The target was a bacterial DUF433 domain-containing protein.

Target sequence: MSTVAQSHIRLDENRVAWIDDTRVKVIEIAVDKIAHGCSPEEMHFQYPHLSLAQIHAALTYYYDHQDEFDAEIARQLQDVKNLRAASQGTPLHNRLRSLGLIK

Starting antibody Fv, with heavy and light chains each numbered sequentially: VH: QVQLQESGPGLVKPSETLSLTCAVSGYSILGRYYWGWIRQPPGKGLEWIGSILFLIITDYNPSLKSRVTISVDTSKNQFSLKLSSVTAADTAVYYCAGEPYFIPGIDNWGQGTLVTVSS VL: QSVLTQPPSVSAAPGQKVTISCSGSSSNIGRFSVSWYQQLPGTAPKRLIYDNNKRSSGIPDRFSGSKSGTSATLGITGLQTGDEADYYCGTLDRRRIWVFGGGTKLEIK

Backbone model:
């Protein structure tokens, strides 16, 4: 028995994960889900140019590597000028704080 | 609906930093848009500079990456461009731009602001 | 030089048709969708076409787009004097950054 290849996810030279040949990175789907809380079906309804298979593949890849993605998201959030004043109360800020990745 | 308006100095001295701000109205800066910058030297074509999504996810044109920073001020619903160490080659009309994050293509453009690099 | 190649200019009379070509490579047009932008004199660009052939809201159906292989085409029928503008194609490259054609000036005689 063998593992099937990961569908719809492509790594570039810098190990950035992309959905197929689209402009959409896996980290962008992850941030969108954290910030807005949408289900895959809601994402597809609002943005039907990505298939449900593509959205699910991105979320699967995110969850399989979640610690790495969440740490990178938190690192980038710390670099934003005015982060504390601008992002307090947002779903993204609240989620990352609840995970212990930012203060 | 979505409206973009550039502001900032029209004249910058060589070796200094070009700094522009784009005010976004009719939509939240935290929404599902890449907020970006495109420039056009006088009489020439369009050059994409970079974009930012969700406050933090930036992409920059590799030819400019060492000199470019794009950032967001959510309290003012604005995003900004800083381009360091400018030369005369950076003289251009600068447009702020909005691209829906699922749909490739820049569907909203600011009116543009000319920035001249001159001593 | 522009990554995408467009003719520098095209011209036609009112009521006629024109096409504007955009040539790229397998690493850009061959992989990614094409959009088209109209820039009227002294104004910012406006998106006409996205996803190769879909019109932006409010764009009349006399504007059309198509893509074949590594090339894309903007078609404009029923030309009006108000169509006199510069037209740019745009797409992503393999690094997923935006690249544009050099622009085509449409002259209406």
């Amino acid at each position: 028995m063998s593992t099937v290849a990961q569908s719809h996810i492509r790594l570039d030279e810098n190990r950035v994960a992309w959905i197929d040949d689209t402009r959409v990175k896996v980290i962008e789907i992850a941030v969108d889900k954290i910030a807005h809380g949408c289900s895959p079906e809601e994402m597809h309804f609002q943005y039907p140019h990505l298939s449900l298979a593509q959205i699910h593949a991105a979320l699967t890849y995110y969850y399989d590597h979640q610690d790495e993605f969440d740490a990178e998201i938190a690192r980038q959030l710390q670099d934003v000028k005015n982060l504390r004043a601008a992002s307090q109360g947002t779903p993204l800020h609240n989620r990352l704080r609840s995970l212990g990745l930012i203060k | 609906q979505v409206q973009l308006q550039e502001s900032g100095p029209g004249l910058v001295k060589p070796s200094e930093t070009l700094s522009l701000t784009c005010a976004v109205s009719g939509y939240s800066i935290l929404g599902r848009y890449y907020w970006g910058w495109i420039r056009q030297p006088p009489g020439k074509g369009l050059e994409w500079i970079g974009s930012i999504l969700f406050l933090i996810i930036t992409d920059y044109n590799p030819s400019l990456k060492s000199r470019v920073t794009i950032s967001v001020d959510t309290s003012k619903n604005q995003f900004s461009l800083k381009l360091s160490s400018v030369t005369a080659a950076d003289t251009a009309v600068y447009y702020c731009a909005g691209e829906p994050y699922f749909i490739p293509g820049i569907d909203n453009w600011g009116q543009g602001t000319l920035v001249t690099v001159s001593s | 030089q522009s990554v995408l190649t467009q003719p520098p200019s095209v011209s036609a009379a009112p009521g006629q048709k024109v096409t504007i070509s955009c040539s790229g490579s397998s690493s850009n047009i061959g992989r990614f969708s094409v959009s088209w932008y109209q820039q009227l004199p002294g104004t910012a660009p406006k998106r006409l076409i996205y996803d190769n052939n879909k019109r932006s809201s409010g764009i009349p159906d006399r504007f059309s787009g198509s893509k074949s292989g590594t090339s894309a085409t903007l078609g404009i029928t029923g030309l009006q004097t108000g169509d006199e503008a510069d037209y740019y194609c745009g797409t992503l490259d393999r690094r997923r950054i935006w690249v544009f054609g050099g622009g085509t000036k449409l002259e209406i005689k």

Nothing described here was measured; every structure and outcome is a computed prediction.

The first candidate changed light Phe32 to Asp in CDR-L1, where the phenylalanine had rested against target Asp21. The change was predicted to be harmful, and the starting sequence remained the working design. The aspartate only grazed target Arg23, the binder shifted, and heavy Tyr34 lost its packing against target Arg23 and Glu28. A negative charge was probably a poor neighbor for the acidic target Asp21.

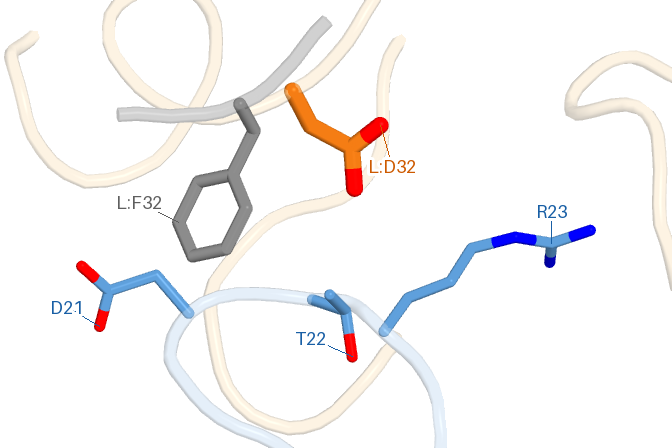
Light Phe32 to Asp beside target Asp21, Thr22 and Arg23, with the old side chain gray, the new one orange and target residues blue. Here and below, any dashes link polar atoms that lie close in one sampled model; the discussion ignores those that don't recur across predictions.

Heavy Leu53, which lay in CDR-H2 against the helical target residue Glu28, was changed to Asn. Predicted affinity rose, and this candidate became the working design. The asparagine formed a hydrogen bond to target Glu28, plausibly serving the carboxylate better than a hydrocarbon could. The binder also repositioned: heavy Leu55 settled onto target Glu28, Val31 and Asp32, while heavy Arg32 gave up its packing against target Asp32, His36 and Tyr47. The benefit may therefore have come from the new arrangement as well as the new bond.

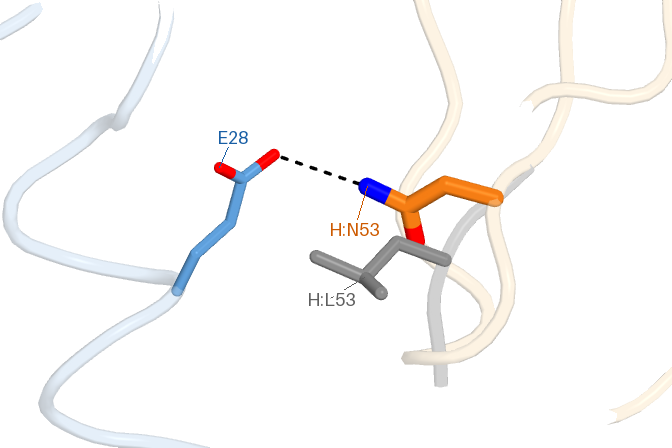
Heavy Leu53 to Asn, shown with target Glu28.

The next change was heavy Tyr101 to Phe in CDR-H3. The tyrosine had hydrogen-bonded to target Glu28 and packed against both that residue and target Tyr47. The candidate scored below the working design and was set aside. Phenylalanine preserved the packing but not the hydrogen bond, suggesting that the hydroxyl mattered. A new bond from heavy Arg32 to target Tyr47 did not make up the difference.

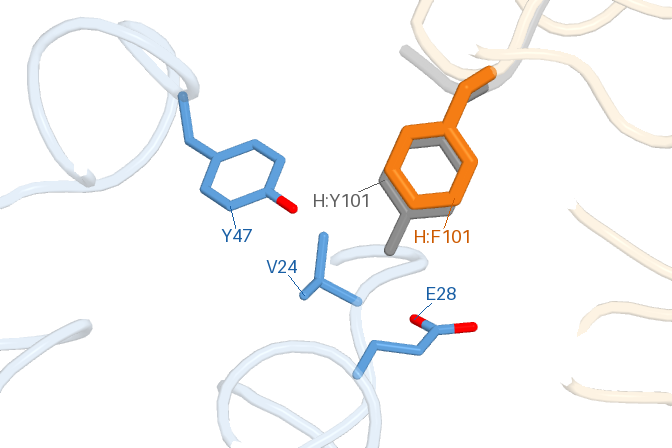
Heavy Tyr101 to Phe, shown with target Val24, Glu28 and Tyr47.

In CDR-L3, light Arg96 was changed to Thr. The arginine had lain against target Trp18 and Arg23 and hydrogen-bonded to the backbone of target Asp20 and Thr22. This was predicted to destabilize the complex severely and was not kept. Threonine, probably too short to reach the loop backbone, only brushed target Trp18 and Arg23. Light Arg95 took over some of these contacts, but the binder moved and heavy Asn53 lost its bond to target Glu28.

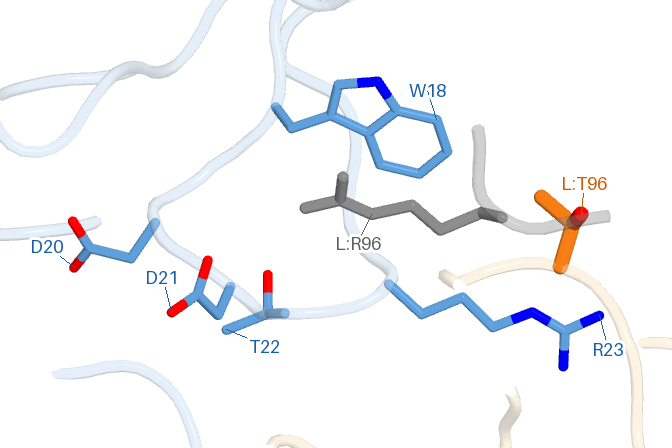
Light Arg96 to Thr, shown with target Trp18 and the loop from Asp20 to Arg23.

Heavy Arg32 in CDR-H1 formed a salt bridge with target Asp32 and a hydrogen bond to target Gln46. Changing it to Leu was expected to reduce affinity greatly, so the arginine stayed. The modelling gave no reliable placement for this candidate, and its contacts could not be assessed. Leucine can form neither polar interaction, which was a likely cause.

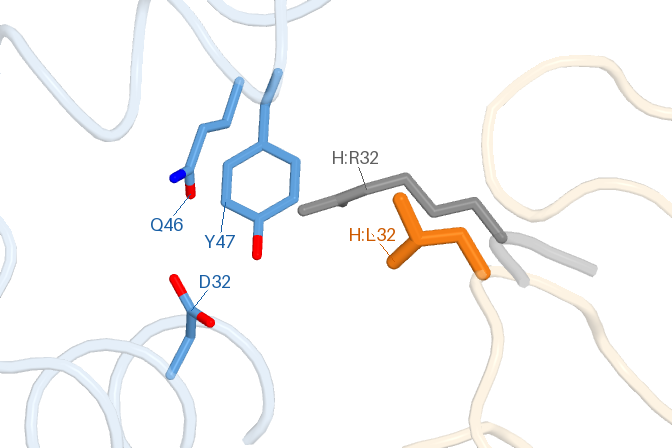
Heavy Arg32 to Leu, shown with target Asp32, Gln46 and Tyr47.

Another candidate changed heavy Tyr34 to Phe at a CDR-H1 position that packed against target Arg23. The change was predicted to be harmless but offered no clear gain, and the working design retained tyrosine. Phenylalanine made the same contact, and light Phe32 came to rest on target Asp21. The ring, which can lie favorably against an arginine side chain, appeared to matter more here than the hydroxyl.

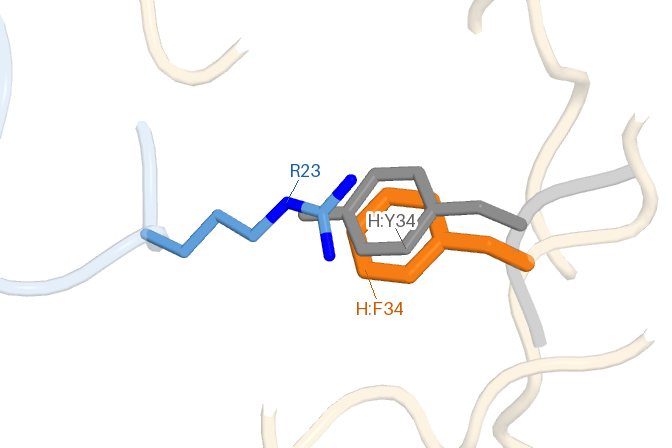
Heavy Tyr34 to Phe, shown with target Arg23.

Heavy Ile56 was then changed to Val. From CDR-H2, the isoleucine had contacted the hydrophobic target residues Val80 and Leu83. Predicted affinity fell sharply, and the change was dropped. Valine still reached both residues, but heavy Arg32 lost its bond to target Gln46, and heavy Tyr101 disengaged from target Glu28. The smaller side chain may have filled the patch less well, although the local contacts did not explain so large an effect.

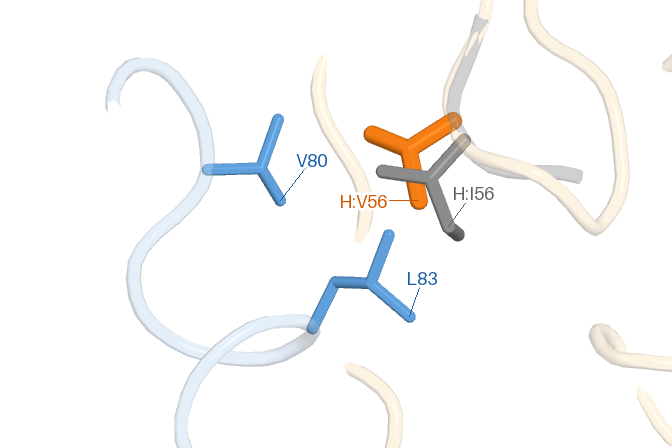
Heavy Ile56 to Val, shown with target Val80 and Leu83.

Changing heavy Tyr34 to Ser replaced the ring beside target Arg23 with a small polar group. This candidate scored below the working design and went no further. Serine held no consistent contact with the target, presumably because it could not span the gap. Gains elsewhere, including a salt bridge between light Arg96 and target Asp21, did not compensate.

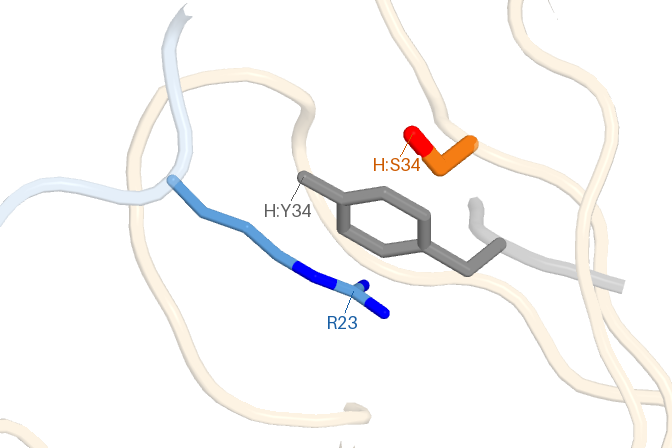
Heavy Tyr34 to Ser, shown with target Arg23.

The following candidate changed heavy Tyr34 to Trp, offering target Arg23 a larger aromatic surface. It was expected to reduce affinity and was not adopted. Tryptophan still packed against target Arg23, and heavy Asp59 was no longer close to the like charge of target Glu28, so the contacts gave no clear reason for the decline. The double ring may have fitted less comfortably than a single one.

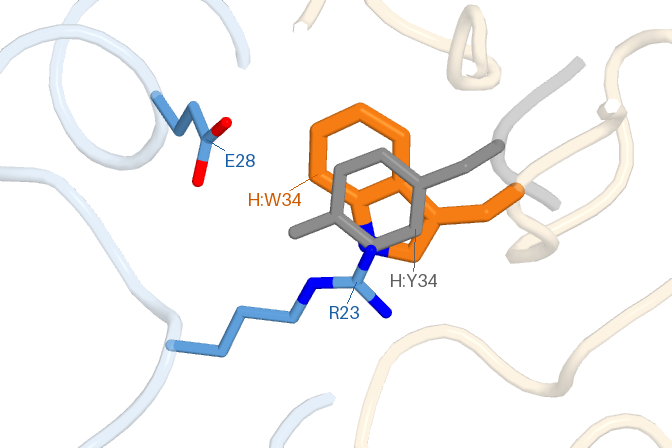
Heavy Tyr34 to Trp, shown with target Arg23 and Glu28.

Heavy Leu30, a CDR-H1 residue in only marginal contact with target Ala86, was changed to Phe. The change was predicted to be harmful, and leucine was retained. Phenylalanine found no lasting partner on the target. So little contact was at stake that the interface alone did not account for the result.

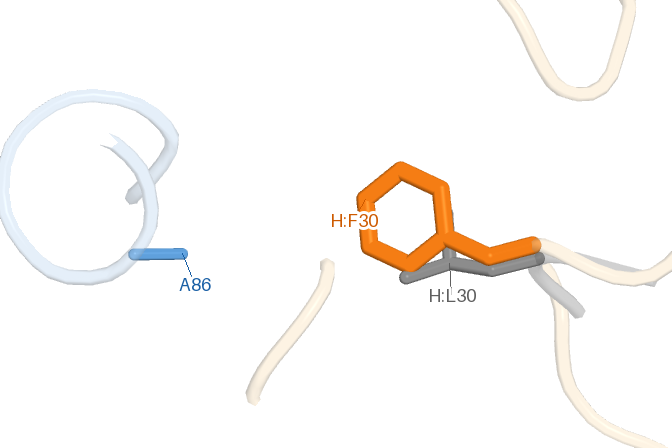
Heavy Leu30 to Phe, shown with target Ala86.

Next came heavy Phe54 to Asn in CDR-H2, where the ring had just skimmed target Tyr47. The candidate scored far below the working design and was discarded. Asparagine made no persistent target contact, while heavy Tyr101 lost its hold on target Glu28 and heavy Phe102 left target Tyr47. The phenylalanine may thus have supported neighboring binder residues despite its slight direct contact.

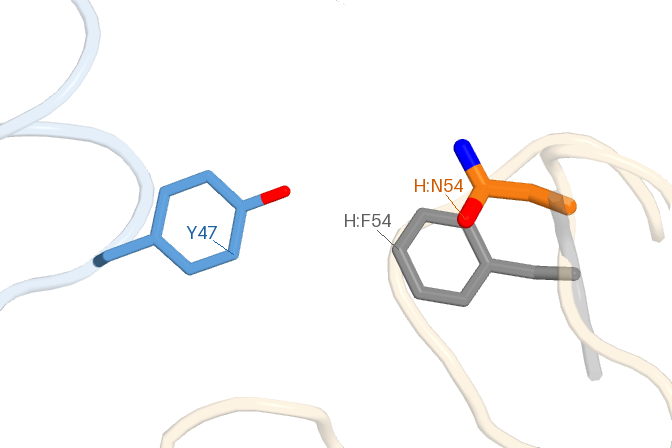
Heavy Phe54 to Asn, shown with target Tyr47.

Heavy Tyr101 was changed to Leu, putting an aliphatic group in place of the ring that had bonded to target Glu28 and leaned on target Tyr47. Predicted affinity fell steeply, and the working design stood. The binder shifted, leaving leucine with only a faint contact to target Tyr47. Since phenylalanine had cost less, the ring's packing seemed to contribute in addition to the hydroxyl.

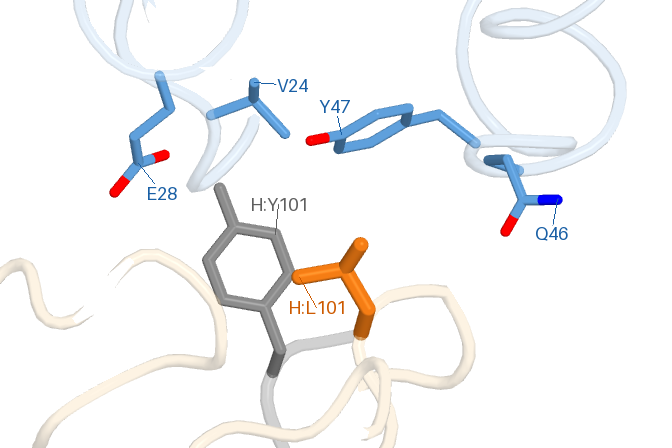
Heavy Tyr101 to Leu, shown with target Val24, Glu28, Gln46 and Tyr47.

With heavy Tyr34 to Asp, a negative charge replaced the ring that packed on the positive target Arg23. The change was predicted to destabilize the complex strongly and was rejected. Aspartate did form a salt bridge with target Arg23, but light Arg96 stopped packing against that residue and heavy Arg32 lost its bond to target Gln46. The charge pair apparently could not replace the ring, perhaps because burying a carboxylate is costly.

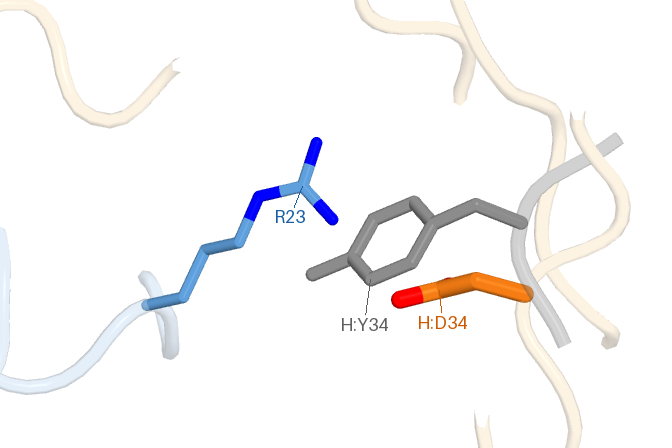
Heavy Tyr34 to Asp, shown with target Arg23.

Heavy Tyr101 to Lys introduced a positive charge where the tyrosine had engaged target Glu28 and Tyr47. This was expected to reduce affinity substantially, and tyrosine was kept. Lysine packed against both residues but made neither a salt bridge nor a hydrogen bond with the glutamate. The binder moved, and heavy Leu55 came away from target Glu28, Val31 and Asp32. A flexible chain probably could not hold the geometry set by a rigid ring.

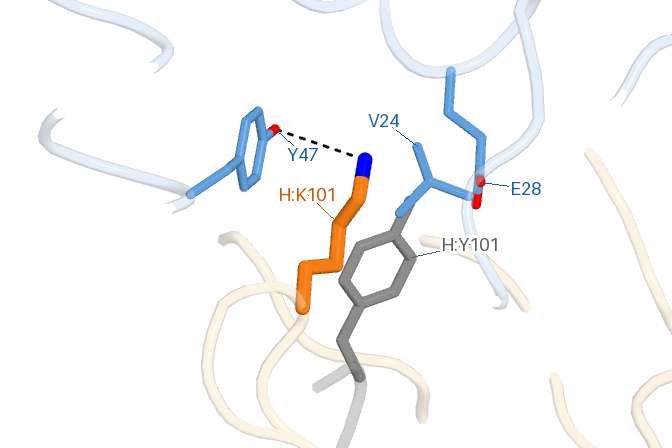
Heavy Tyr101 to Lys, shown with target Val24, Glu28 and Tyr47.

Heavy Ile56, in contact with target Val80 and Leu83, was changed to Phe. The change was predicted to stabilize the complex and was carried forward with heavy Asn53 as the working design. Phenylalanine kept both contacts and also reached target Leu77. Nearby, heavy Ile57 packed against target Lys25, heavy Thr58 hydrogen-bonded to target Gln76, and heavy framework Val72 formed a backbone-to-backbone hydrogen bond with target Asp79. Together with the valine result, this suggested that the hydrophobic patch favored a larger side chain.

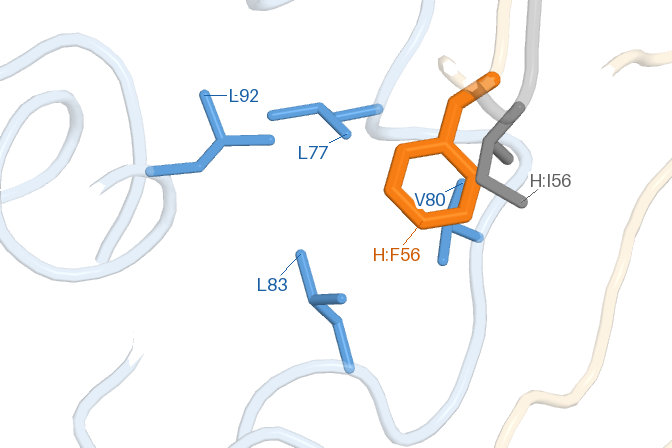
Heavy Ile56 to Phe, shown with target Leu77, Val80, Leu83 and Leu92.

Light Arg96 to Asp reversed the charge of the residue that packed on target Trp18 and Arg23 and bonded to the backbone of target Asp20 and Thr22. The candidate scored far below the new working design and was not retained. Aspartate kept only a glancing contact with target Trp18, although light Arg95 moved against that ring. Like threonine, it lacked arginine's reach and multiple hydrogen-bond donors, and the acidic target loop may also have repelled it.

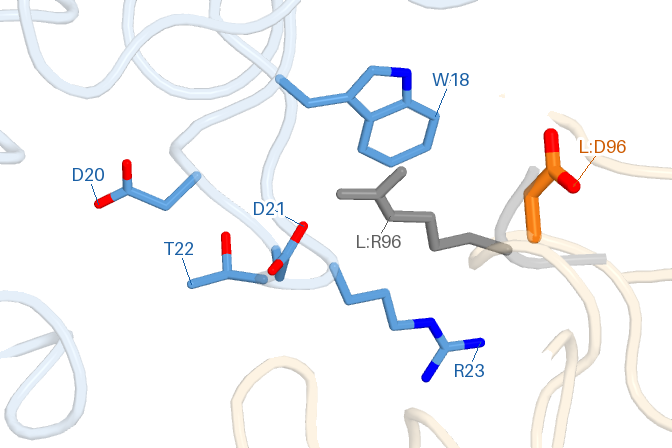
Light Arg96 to Asp, shown with target Trp18 and the loop from Asp20 to Arg23.

Heavy Tyr34 to Ala reduced the side chain facing target Arg23 to a methyl group. The change was predicted to be very harmful and was left out. Alanine had no stable target contact, heavy Arg32 traded its bond with target Gln46 for one with target Tyr47, and heavy Phe56 lost target Leu77 and Val80. The missing ring seemed to unsettle even distant parts of the interface.

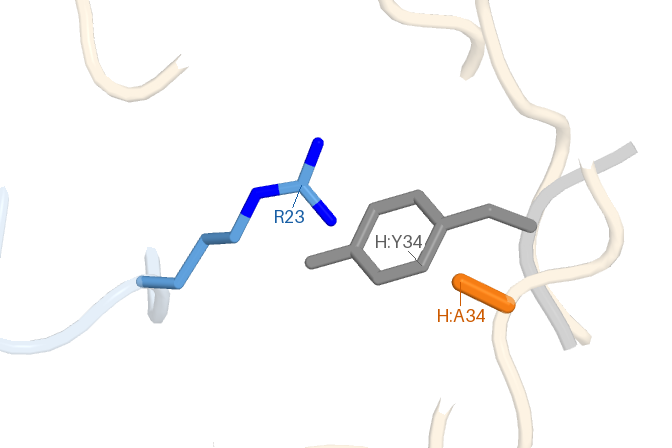
Heavy Tyr34 to Ala, shown with target Arg23.

The best design overall combined heavy Leu53 to Asn with heavy Ile56 to Phe. Its predicted affinity was far above that of the starting design, and its interface was modelled with confidence.

Final sequence: VH: QVQLQESGPGLVKPSETLSLTCAVSGYSILGRYYWGWIRQPPGKGLEWIGSINFLFITDYNPSLKSRVTISVDTSKNQFSLKLSSVTAADTAVYYCAGEPYFIPGIDNWGQGTLVTVSS VL: QSVLTQPPSVSAAPGQKVTISCSGSSSNIGRFSVSWYQQLPGTAPKRLIYDNNKRSSGIPDRFSGSKSGTSATLGITGLQTGDEADYYCGTLDRRRIWVFGGGTKLEIK

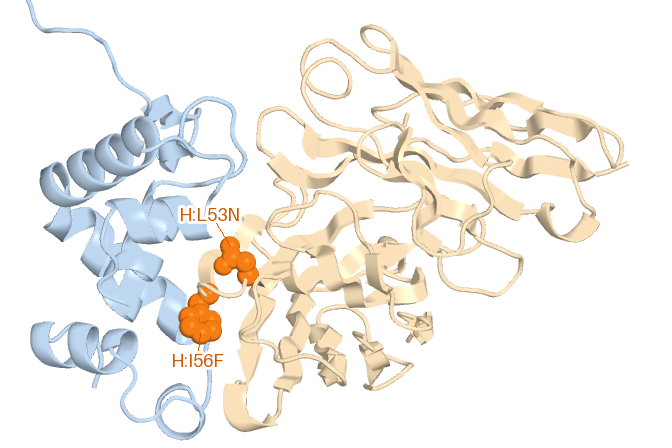
The final complex, with the target pale blue, the binder pale orange and the side chains that differ from the start as orange spheres.

For this target, the predictions favored hydrogen-bond donors around target Glu28, supplied by heavy Asn53 and heavy Tyr101, the latter also laying its ring against target Tyr47. They favored a large hydrophobic side chain at heavy position 56, where phenylalanine covered target Leu77, Val80 and Leu83, and a single aromatic ring, tyrosine or phenylalanine, at heavy position 34 against target Arg23. Arginine was preferred at heavy position 32, facing target Asp32 and Gln46, and at light position 96, reaching target Trp18 and the loop backbone. The final model also included packing by heavy Leu55 and Ile57, heavy framework contacts along target Asp79 to Asn82, and salt bridges from heavy Asp59, heavy Glu99, light Arg31 and light Arg94, none of which was tested by changing those residues.

The predictions disfavored shortening the two preferred arginines or heavy residue 56, and placing aspartate near the acidic target loop. They also disfavored exchanging an aromatic ring for a charge, even one complementary to the target, and replacing heavy Leu30 or Phe54 with the residues tried, despite how little those positions touched the target.